# Substitutions in a minibinder against a Bacillota acetyltransferase

Target acetyltransferase: MAEIRPLKPEEIPLLEEFLYQAIFIPSGLAPLSRSILKEPDLEMYIKDFGQQPDDWALAAEVDGLLVGVVWVRIMKDYGYFDDQTPSLSISFLPDFRGQGLGQQLMTAMLDLLKAKGYPSVSLSVSKDNPAVRFYQRLGFVTVEEREDDYLMLCRL

Starting 93-residue minibinder: MTHKERVFKEVGREILKHMMNYRYNPKANDPEEEEELSAKLMKKMILSVARILRENGITAEDLRRFLESLPAELEGDRYLLEQVLEILEEEER

Folding the sequences together gives this model.
């Protein structure tokens, strides 16, 4: 059974692993070096997490193991909408994807952000990613279509 | 930094952008779907990189020389860049 809870402060360094696991490496390419996480475009997702007032994170735990995280930050990433809207990231260890945990974790984050008074939450997703329909079912709508991706927004 | 160096830096960032836009895949445990997504993503990256190089005047010869001295941070992209080279060579014939 999965437990959804706040990410613990001592678990913040593990966001590095979950960010790495979020990168989709197509078949035929070598695994990326972990040093890729120091690139500014990736580092912004995790650097000093918890030190900005709008940093929030929830964890999915199974049998004592942290298996997934959803986290938000107001930042100028691919999912940026405006300065009142956190951009959302979600990641699971490979063996725990496709088990319905994503919906539980996302719903908890949406409820958290609504309770905190945020007007919306946003994300970026490739047009070809099956997750587009998953986000639509959670109430996200496309507010900008780009060449290869959508900017999606969920009003809270 | 030279014009060519700026362009190849942009290429590296474009490759990373495509990989991050698939950040969450709720069907990642389906091997057939994962293979289809991999093929689509590879094709999108190859075409996107070829476009960037073309628009910035980078020739197949320029890319070939770049591959001879590929920076360590792009070594994982060697296969993709070799596919881009094949496209540019065919277009320049």
């Amino acid at each position: 059974m999965a437990e959804i809870r706040p990410l613990k402060p001592e678990e913040i360094p593990l966001l590095e692993e979950f960010l790495y696991q979020a990168i989709f490496i197509p078949s035929g390419l070598a695994p990326l070096s972990r040093s890729i996480l120091k690139e500014p475009d990736l580092e912004m997702y995790i650097k000093d997490f918890g030190q900005q007032p709008d940093d929030w994170a929830l964890a999915a735990e199974v049998d004592g193991l942290l298996v997934g995280v959803v986290w938000v930050r107001i930042m100028k990433d691919y999912g940026y909408f405006d300065d009142q809207t956190p951009s959302l990231s979600i990641s699971f260890l490979p063996d725990f994807r496709g088990q319905g945990l994503g919906q539980q974790l996302m719903t908890a984050m949406l409820d958290l952000l609504k309770a905190k008074g945020y007007p919306s939450v946003s994300l970026s997703v490739s047009k070809d990613n099956p997750a587009v329909r998953f986000y639509q079912r959670l109430g996200f709508v496309t507010v900008e279509e780009r060449e290869d991706d959508y900017l999606m927004l969920c009003r809270l | 930094m030279t014009h060519k160096e700026r362009v190849f830096k942009e290429v590296g960032r474009e490759i990373l952008k495509h990989m991050m836009n698939y950040r969450y895949n709720p069907k990642a445990n389906d091997p057939e779907e994962e293979e289809e997504l991999s093929a689509k993503l590879m094709k999108k990256m190859i075409l996107s990189v070829a476009r960037i190089l073309r628009e910035n005047g980078i020739t197949a010869e320029d890319l070939r020389r770049f591959l001879e001295s590929l920076p360590a941070e792009l070594e994982g992209d060697r296969y993709l860049l070799e596919q881009v080279l094949e496209i540019l060579e065919e277009e320049e014939r």

The site centred on target loop residues Ile23 to Leu29, flanked by hydrophobic patches around target Leu42 and Phe134 and a polar stretch around target Ser126. The binder engaged it through helices 1 and 2 and their connecting loop. All structures and outcomes here were computed, not measured, and remain plausible but untested predictions.

## Step 1: Tyr24Ile and Ser38Val

Tyr24Ile with Ser38Val made predicted binding far weaker than at the start. In the binder's connecting loop, Tyr24 had rested against target Ile90, Phe92 and Phe134, while Ser38 in helix 2 had hydrogen-bonded to the target Ser27 backbone. The variant could not be placed reliably, perhaps because it lacked the aromatic ring, the serine hydroxyl or both.

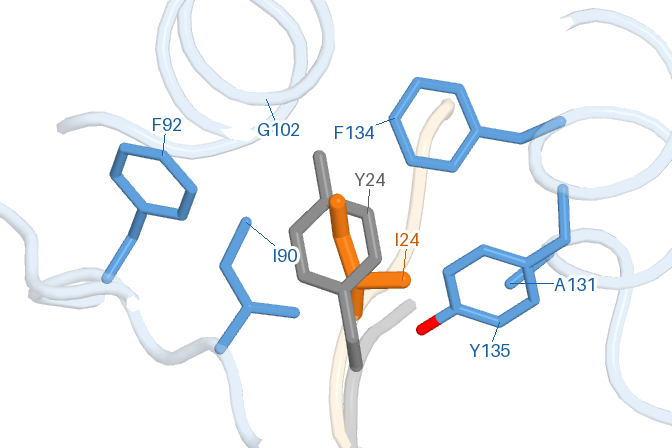
Tyr24Ile near target Ile90, Phe92 and Phe134, with the old side chain gray, the new one orange and target residues blue. The close-ups each come from a single predicted structure, whose polar contacts are dashed; the discussion ignores those that don't recur across predictions.

## Step 2: Met20Glu and Met42Tyr

Predicted affinity was far lower with Met20Glu and Met42Tyr. Binder Met20 in helix 1 had nestled among target Ile23, Leu42 and Tyr45, and binder Met42 in helix 2 against target Pro26 and Leu29. No dependable binding geometry emerged. Burying a carboxylate in the hydrophobic patch was a plausible cause.

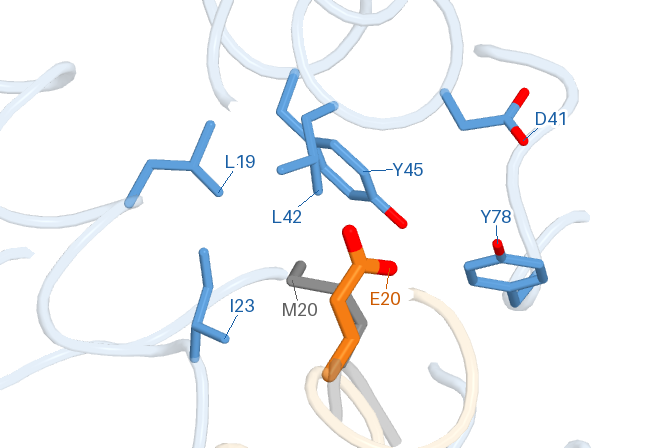
Met20Glu, overlaid on the earlier design's pose, near target Ile23, Leu42 and Tyr45.

## Step 3: Tyr22Phe and Leu80Trp

Tyr22Phe and Leu80Trp left predicted affinity essentially unchanged, so the start remained the running best. At the end of binder helix 1, phenylalanine kept tyrosine's contacts with target Phe24, Ser126 and Asp128, suggesting that the hydroxyl mattered little. Trp80 in helix 4 engaged target Leu29 more fully, without net benefit.

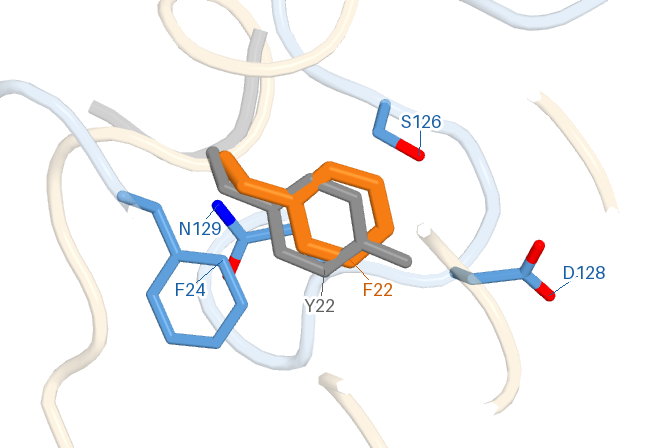
Tyr22Phe beside target Phe24, Ser126 and Asp128.

## Step 4: Met19Gln and Asp77Asn

Met19Gln with Asp77Asn gave a better predicted binder, which became the running best. Gln19 in helix 1 gave up methionine's contact with target Pro26 but stayed against target Ile23 and Phe24. Its side chain also hydrogen-bonded to the target Phe24 backbone, reinforcing an existing bond between the main chains. That probably mattered more than binder loop residue Asn77, which only grazed target Leu29 and Leu32, although neither substitution was tested alone.

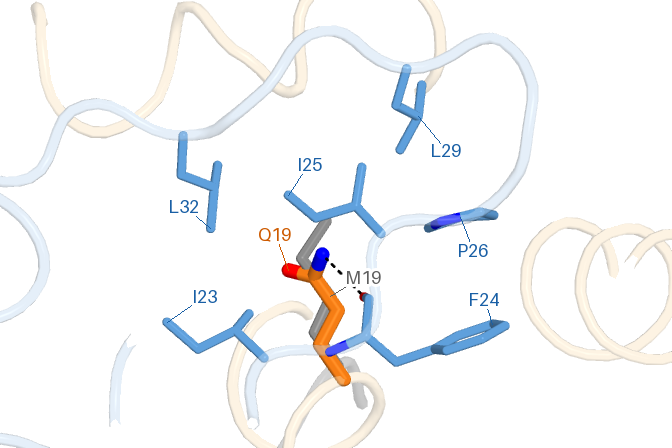
Met19Gln beside target Ile23, Phe24 and Pro26.

## Step 5: Glu33Val and Glu34Phe

Predicted binding grew stronger with Glu33Val and Glu34Phe, and both were carried forward. In binder helix 2, Glu34 had scarcely reached target Phe24, whereas Phe34 lay against it and target Ser27. Binder Val33 brushed target Pro130. Nonpolar side chains likely suited these ring-bearing neighbours better than carboxylates did.

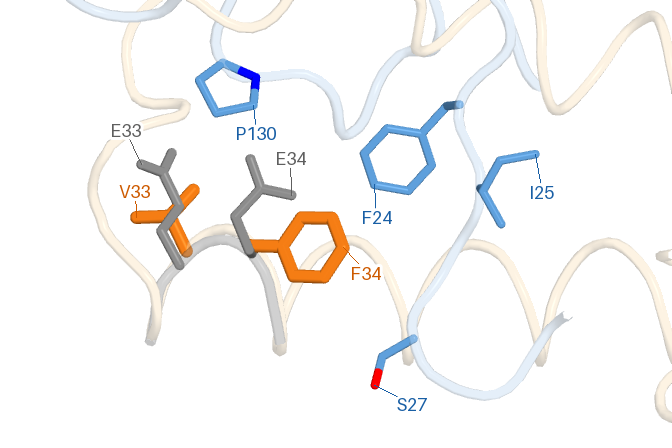
Glu34Phe and Glu33Val near target Phe24, Ser27 and Pro130.

## Step 6: Glu10Arg and Tyr22Ala

Glu10Arg and Tyr22Ala gave higher predicted affinity and entered the running best. Position 10 in helix 1 made no lasting target contact before or after. Binder Ala22 still touched target Phe24 but no longer reached target Ser126, while binder Leu37 exchanged target Pro130 for target Phe24 and Asp128. Removing the ring may have let helix 2 settle differently, though the charge reversal could also have contributed.

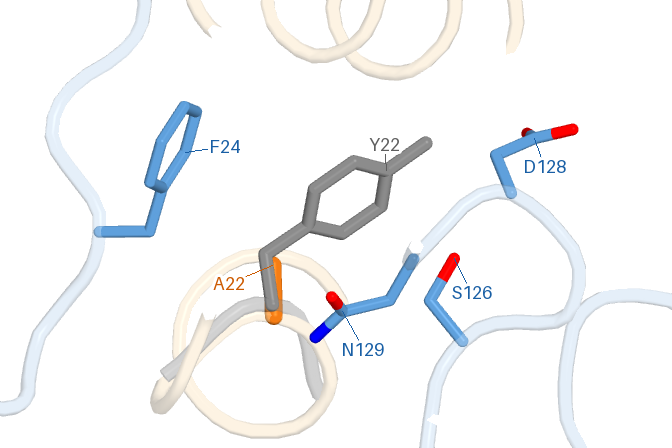
Tyr22Ala beside target Phe24, Ser126 and Asp128.

## Step 7: Arg13Leu and Gln19Thr

The Arg13Leu and Gln19Thr variant was a far poorer predicted binder. In helix 1, leucine removed the salt bridge to target Asp41. Threonine preserved the main-chain bond to target Phe24 but lost the side-chain bond and the contact with target Ile23, presumably for lack of reach. Either substitution could have driven the decline.

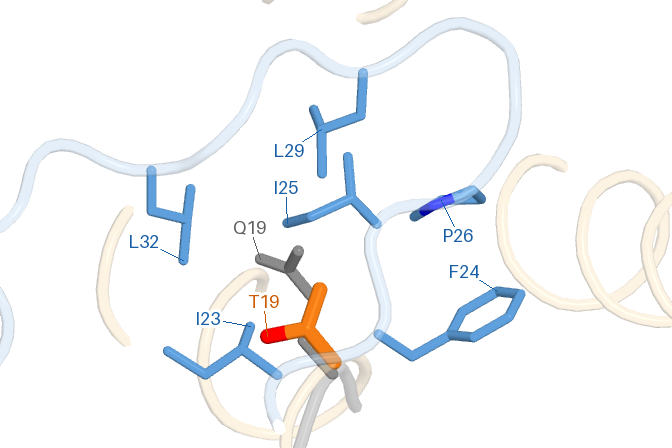
Gln19Thr beside target Ile23 and Phe24.

## Step 8: Gln19Trp and Asn29Leu

With Gln19Trp and Asn29Leu, predicted binding was much weaker. Binder Trp19 spread along the target loop from Ile23 to Leu32 but made neither hydrogen bond to target Phe24. In the connecting loop, binder Leu29 lost asparagine's contact with target Gly98. Broader hydrophobic coverage apparently could not offset these losses.

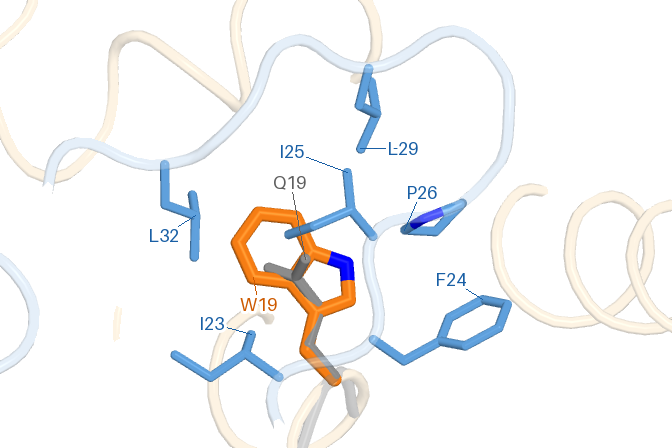
Gln19Trp near target Phe24, Pro26 and Leu32.

## Step 9: Asn21Tyr and Met42Leu

Asn21Tyr and Met42Leu lowered predicted affinity. Asn21 in helix 1 had hydrogen-bonded to target strand residues Ser124 and Asp149. Tyrosine reached target Tyr78 and Asp148 but forfeited both bonds, suggesting that a compact amide fitted this polar spot better. Binder Leu42 also lost methionine's contact with target Pro26.

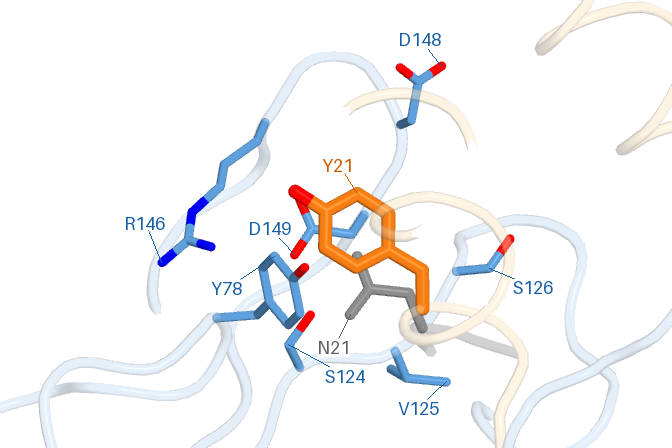
Asn21Tyr near target Tyr78, Ser124 and Asp149.

## Step 10: Leu16Ile and Ala22Tyr

Predicted binding was weaker after Leu16Ile and Ala22Tyr. Ile16 in helix 1 remained against target Ile36 and Leu42 and added target Glu39. Binder Tyr22 regained target Ser126, while binder Leu37 left target Phe24 and Asp128 for target Pro130. This reversal of step 6 hinted that the ring hindered helix 2, although isoleucine's lower helix propensity might also have counted.

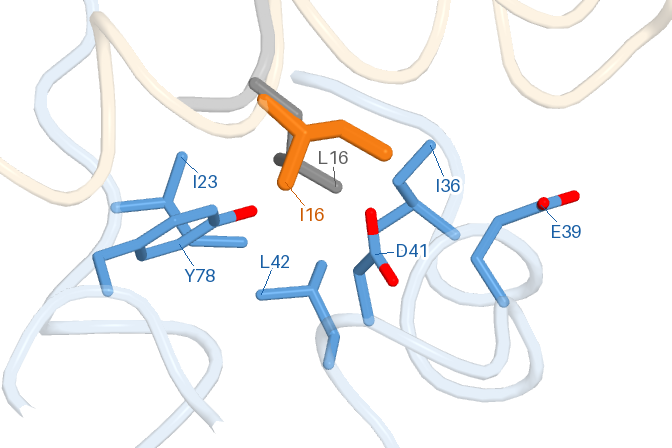
Leu16Ile near target Ile36, Glu39 and Leu42.

## Step 11: His18Leu and Ala22Tyr

Combining His18Leu with Ala22Tyr produced a poorer predicted binder. Leu18 in helix 1 touched target Asp148, as histidine had. Binder Tyr22 gained hydrogen bonds to target Asp128 and Asn129, but binder Gln19 lost its main-chain bond to target Phe24, and binder Arg23 its bond to target Leu88. The ring's local gains may have come at its neighbours' expense.

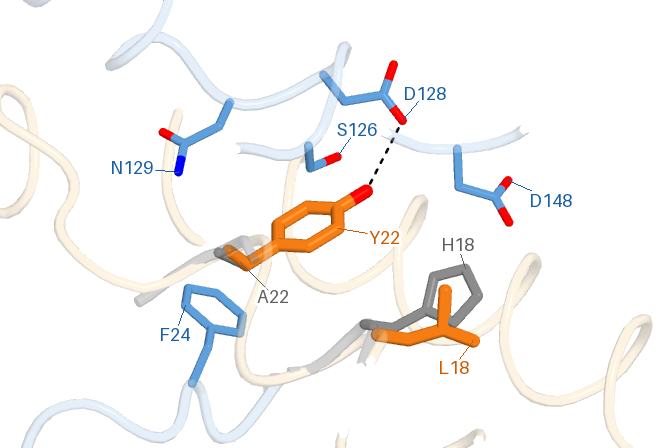
Ala22Tyr and His18Leu near target Phe24, Asp128 and Asp148.

## Step 12: Arg23His and Met45Ile

Arg23His with Met45Ile left predicted affinity far lower. In the connecting loop, histidine stayed against target Ala22 and gained a main-chain bond to target Asn129, but lost arginine's hydrogen bond to the target Leu88 backbone. Met45 in helix 2 had only skimmed target Pro26, and isoleucine made no lasting contact. Losing arginine's reach seemed the likelier cause, though it was not isolated.

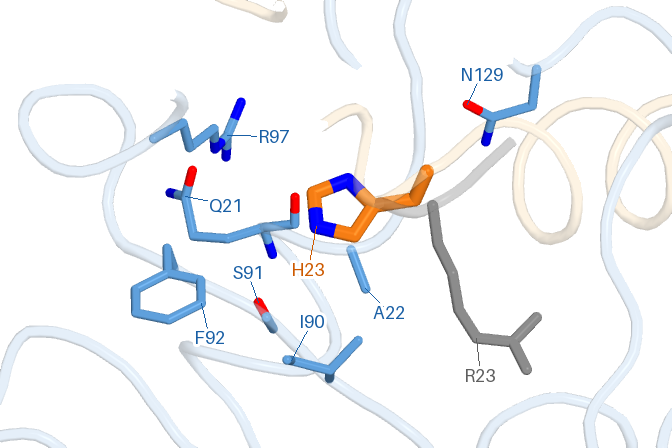
Arg23His near target Ala22, Ile90 and Asn129.

## Step 13: Ala22Leu and Asn29Met

Much weaker predicted binding followed Ala22Leu and Asn29Met. Binder Leu22 reached target Ser126 and formed a main-chain bond to target Asn129, while binder Arg23 and Tyr24 lost their hydrogen bonds to the target. Binder Met29 touched target Phe24 instead of target Gly98. Either change could have disturbed the connecting loop.

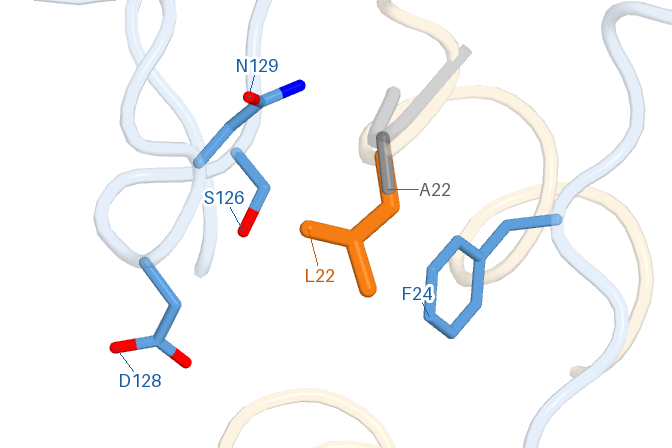
Ala22Leu beside target Phe24, Ser126 and Asn129.

## Step 14: Asn21Trp and Tyr79Ala

Predicted affinity was lower with Asn21Trp and Tyr79Ala. Binder Trp21 retained a hydrogen bond to target Asp149 but not to target Ser124, so the indole seemed an incomplete replacement for the amide. In helix 4, Ala79 gave up most of tyrosine's contact with target Leu29, another possible cost.

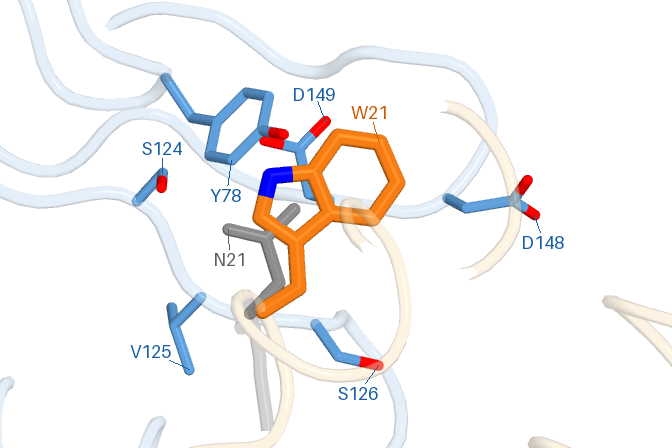
Asn21Trp near target Ser124, Ser126 and Asp149.

## Step 15: Leu37Trp and Met42Lys

Leu37Trp and Met42Lys, both in helix 2, weakened predicted binding. Tryptophan extended to target Ser126 and Asn129, and lysine added a hydrogen bond to the target Ser27 backbone. Binder Lys40 and Leu80 lost touch with target Asp128 and Leu29, respectively. These mixed changes did not clearly explain the result.

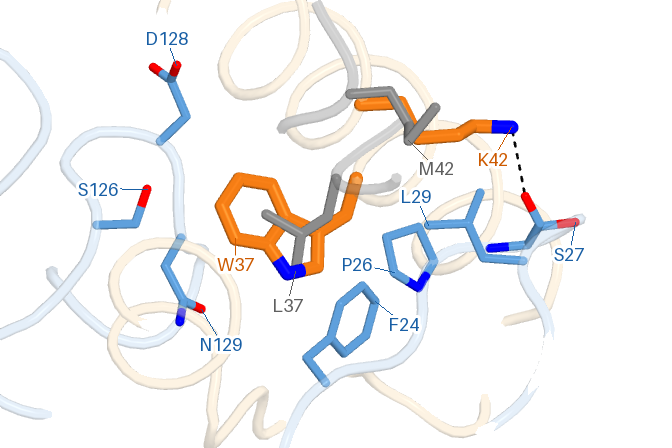
Leu37Trp and Met42Lys near target Phe24, Pro26, Ser27 and Asp128.

## Step 16: Leu16Phe and Leu80Tyr

Leu16Phe with Leu80Tyr yielded a poorer predicted binder. Binder Phe16 kept target Leu42 but traded target Ile36 for target Asp41 and Tyr78, while binder Tyr80 added target Pro26. The main-chain bond between binder Gly76 and target Ala30 disappeared, suggesting that the larger rings upset the surrounding fit.

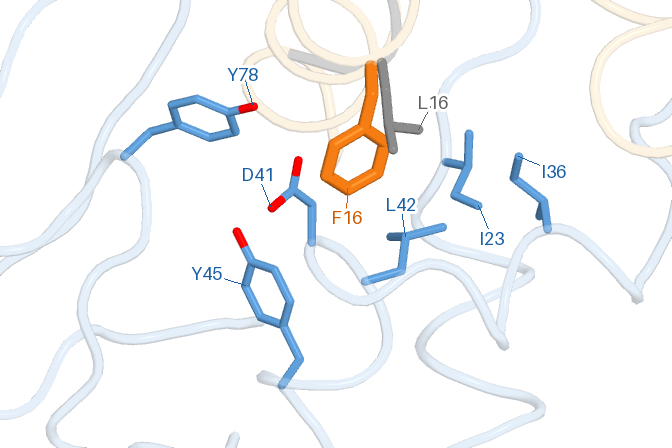
Leu16Phe near target Ile36, Leu42 and Tyr78.

## The final design

The best design came from step 6 and carried Glu10Arg, Met19Gln, Tyr22Ala, Glu33Val, Glu34Phe and Asp77Asn. Its predicted binding was far stronger than that of the start, and its interface was modelled with confidence.

Final sequence: MTHKERVFKRVGREILKHQMNARYNPKANDPEVFEELSAKLMKKMILSVARILRENGITAEDLRRFLESLPAELEGNRYLLEQVLEILEEEER

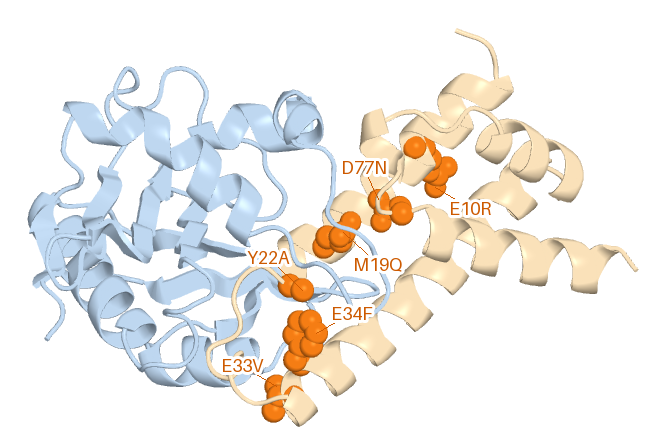
The final complex, with the target pale blue, the binder pale orange and side chains that differ from the start as orange spheres.

## What the target wants from a binder

Because substitutions came in pairs, individual preferences were inferred. The predictions favored polar binder side chains with the reach to meet specific partners: Arg13 for target Asp41, Gln19 for the target Phe24 backbone, Asn21 for target Ser124 and Asp149, and Arg23 for the target Leu88 backbone. For hydrophobic packing, they favored binder Leu16 and Met20 near target Leu42, aromatic Tyr24 against target Phe92 and Phe134, and binder Phe34, Leu37 and Met42 along the central target loop. A small side chain fared best at binder position 22.

The predictions disfavored variants with charge at binder positions 20 or 42, or large rings at 16, 19, 21 or 37. Extra contact area generally failed to improve predicted binding when it came at the cost of established hydrogen bonds.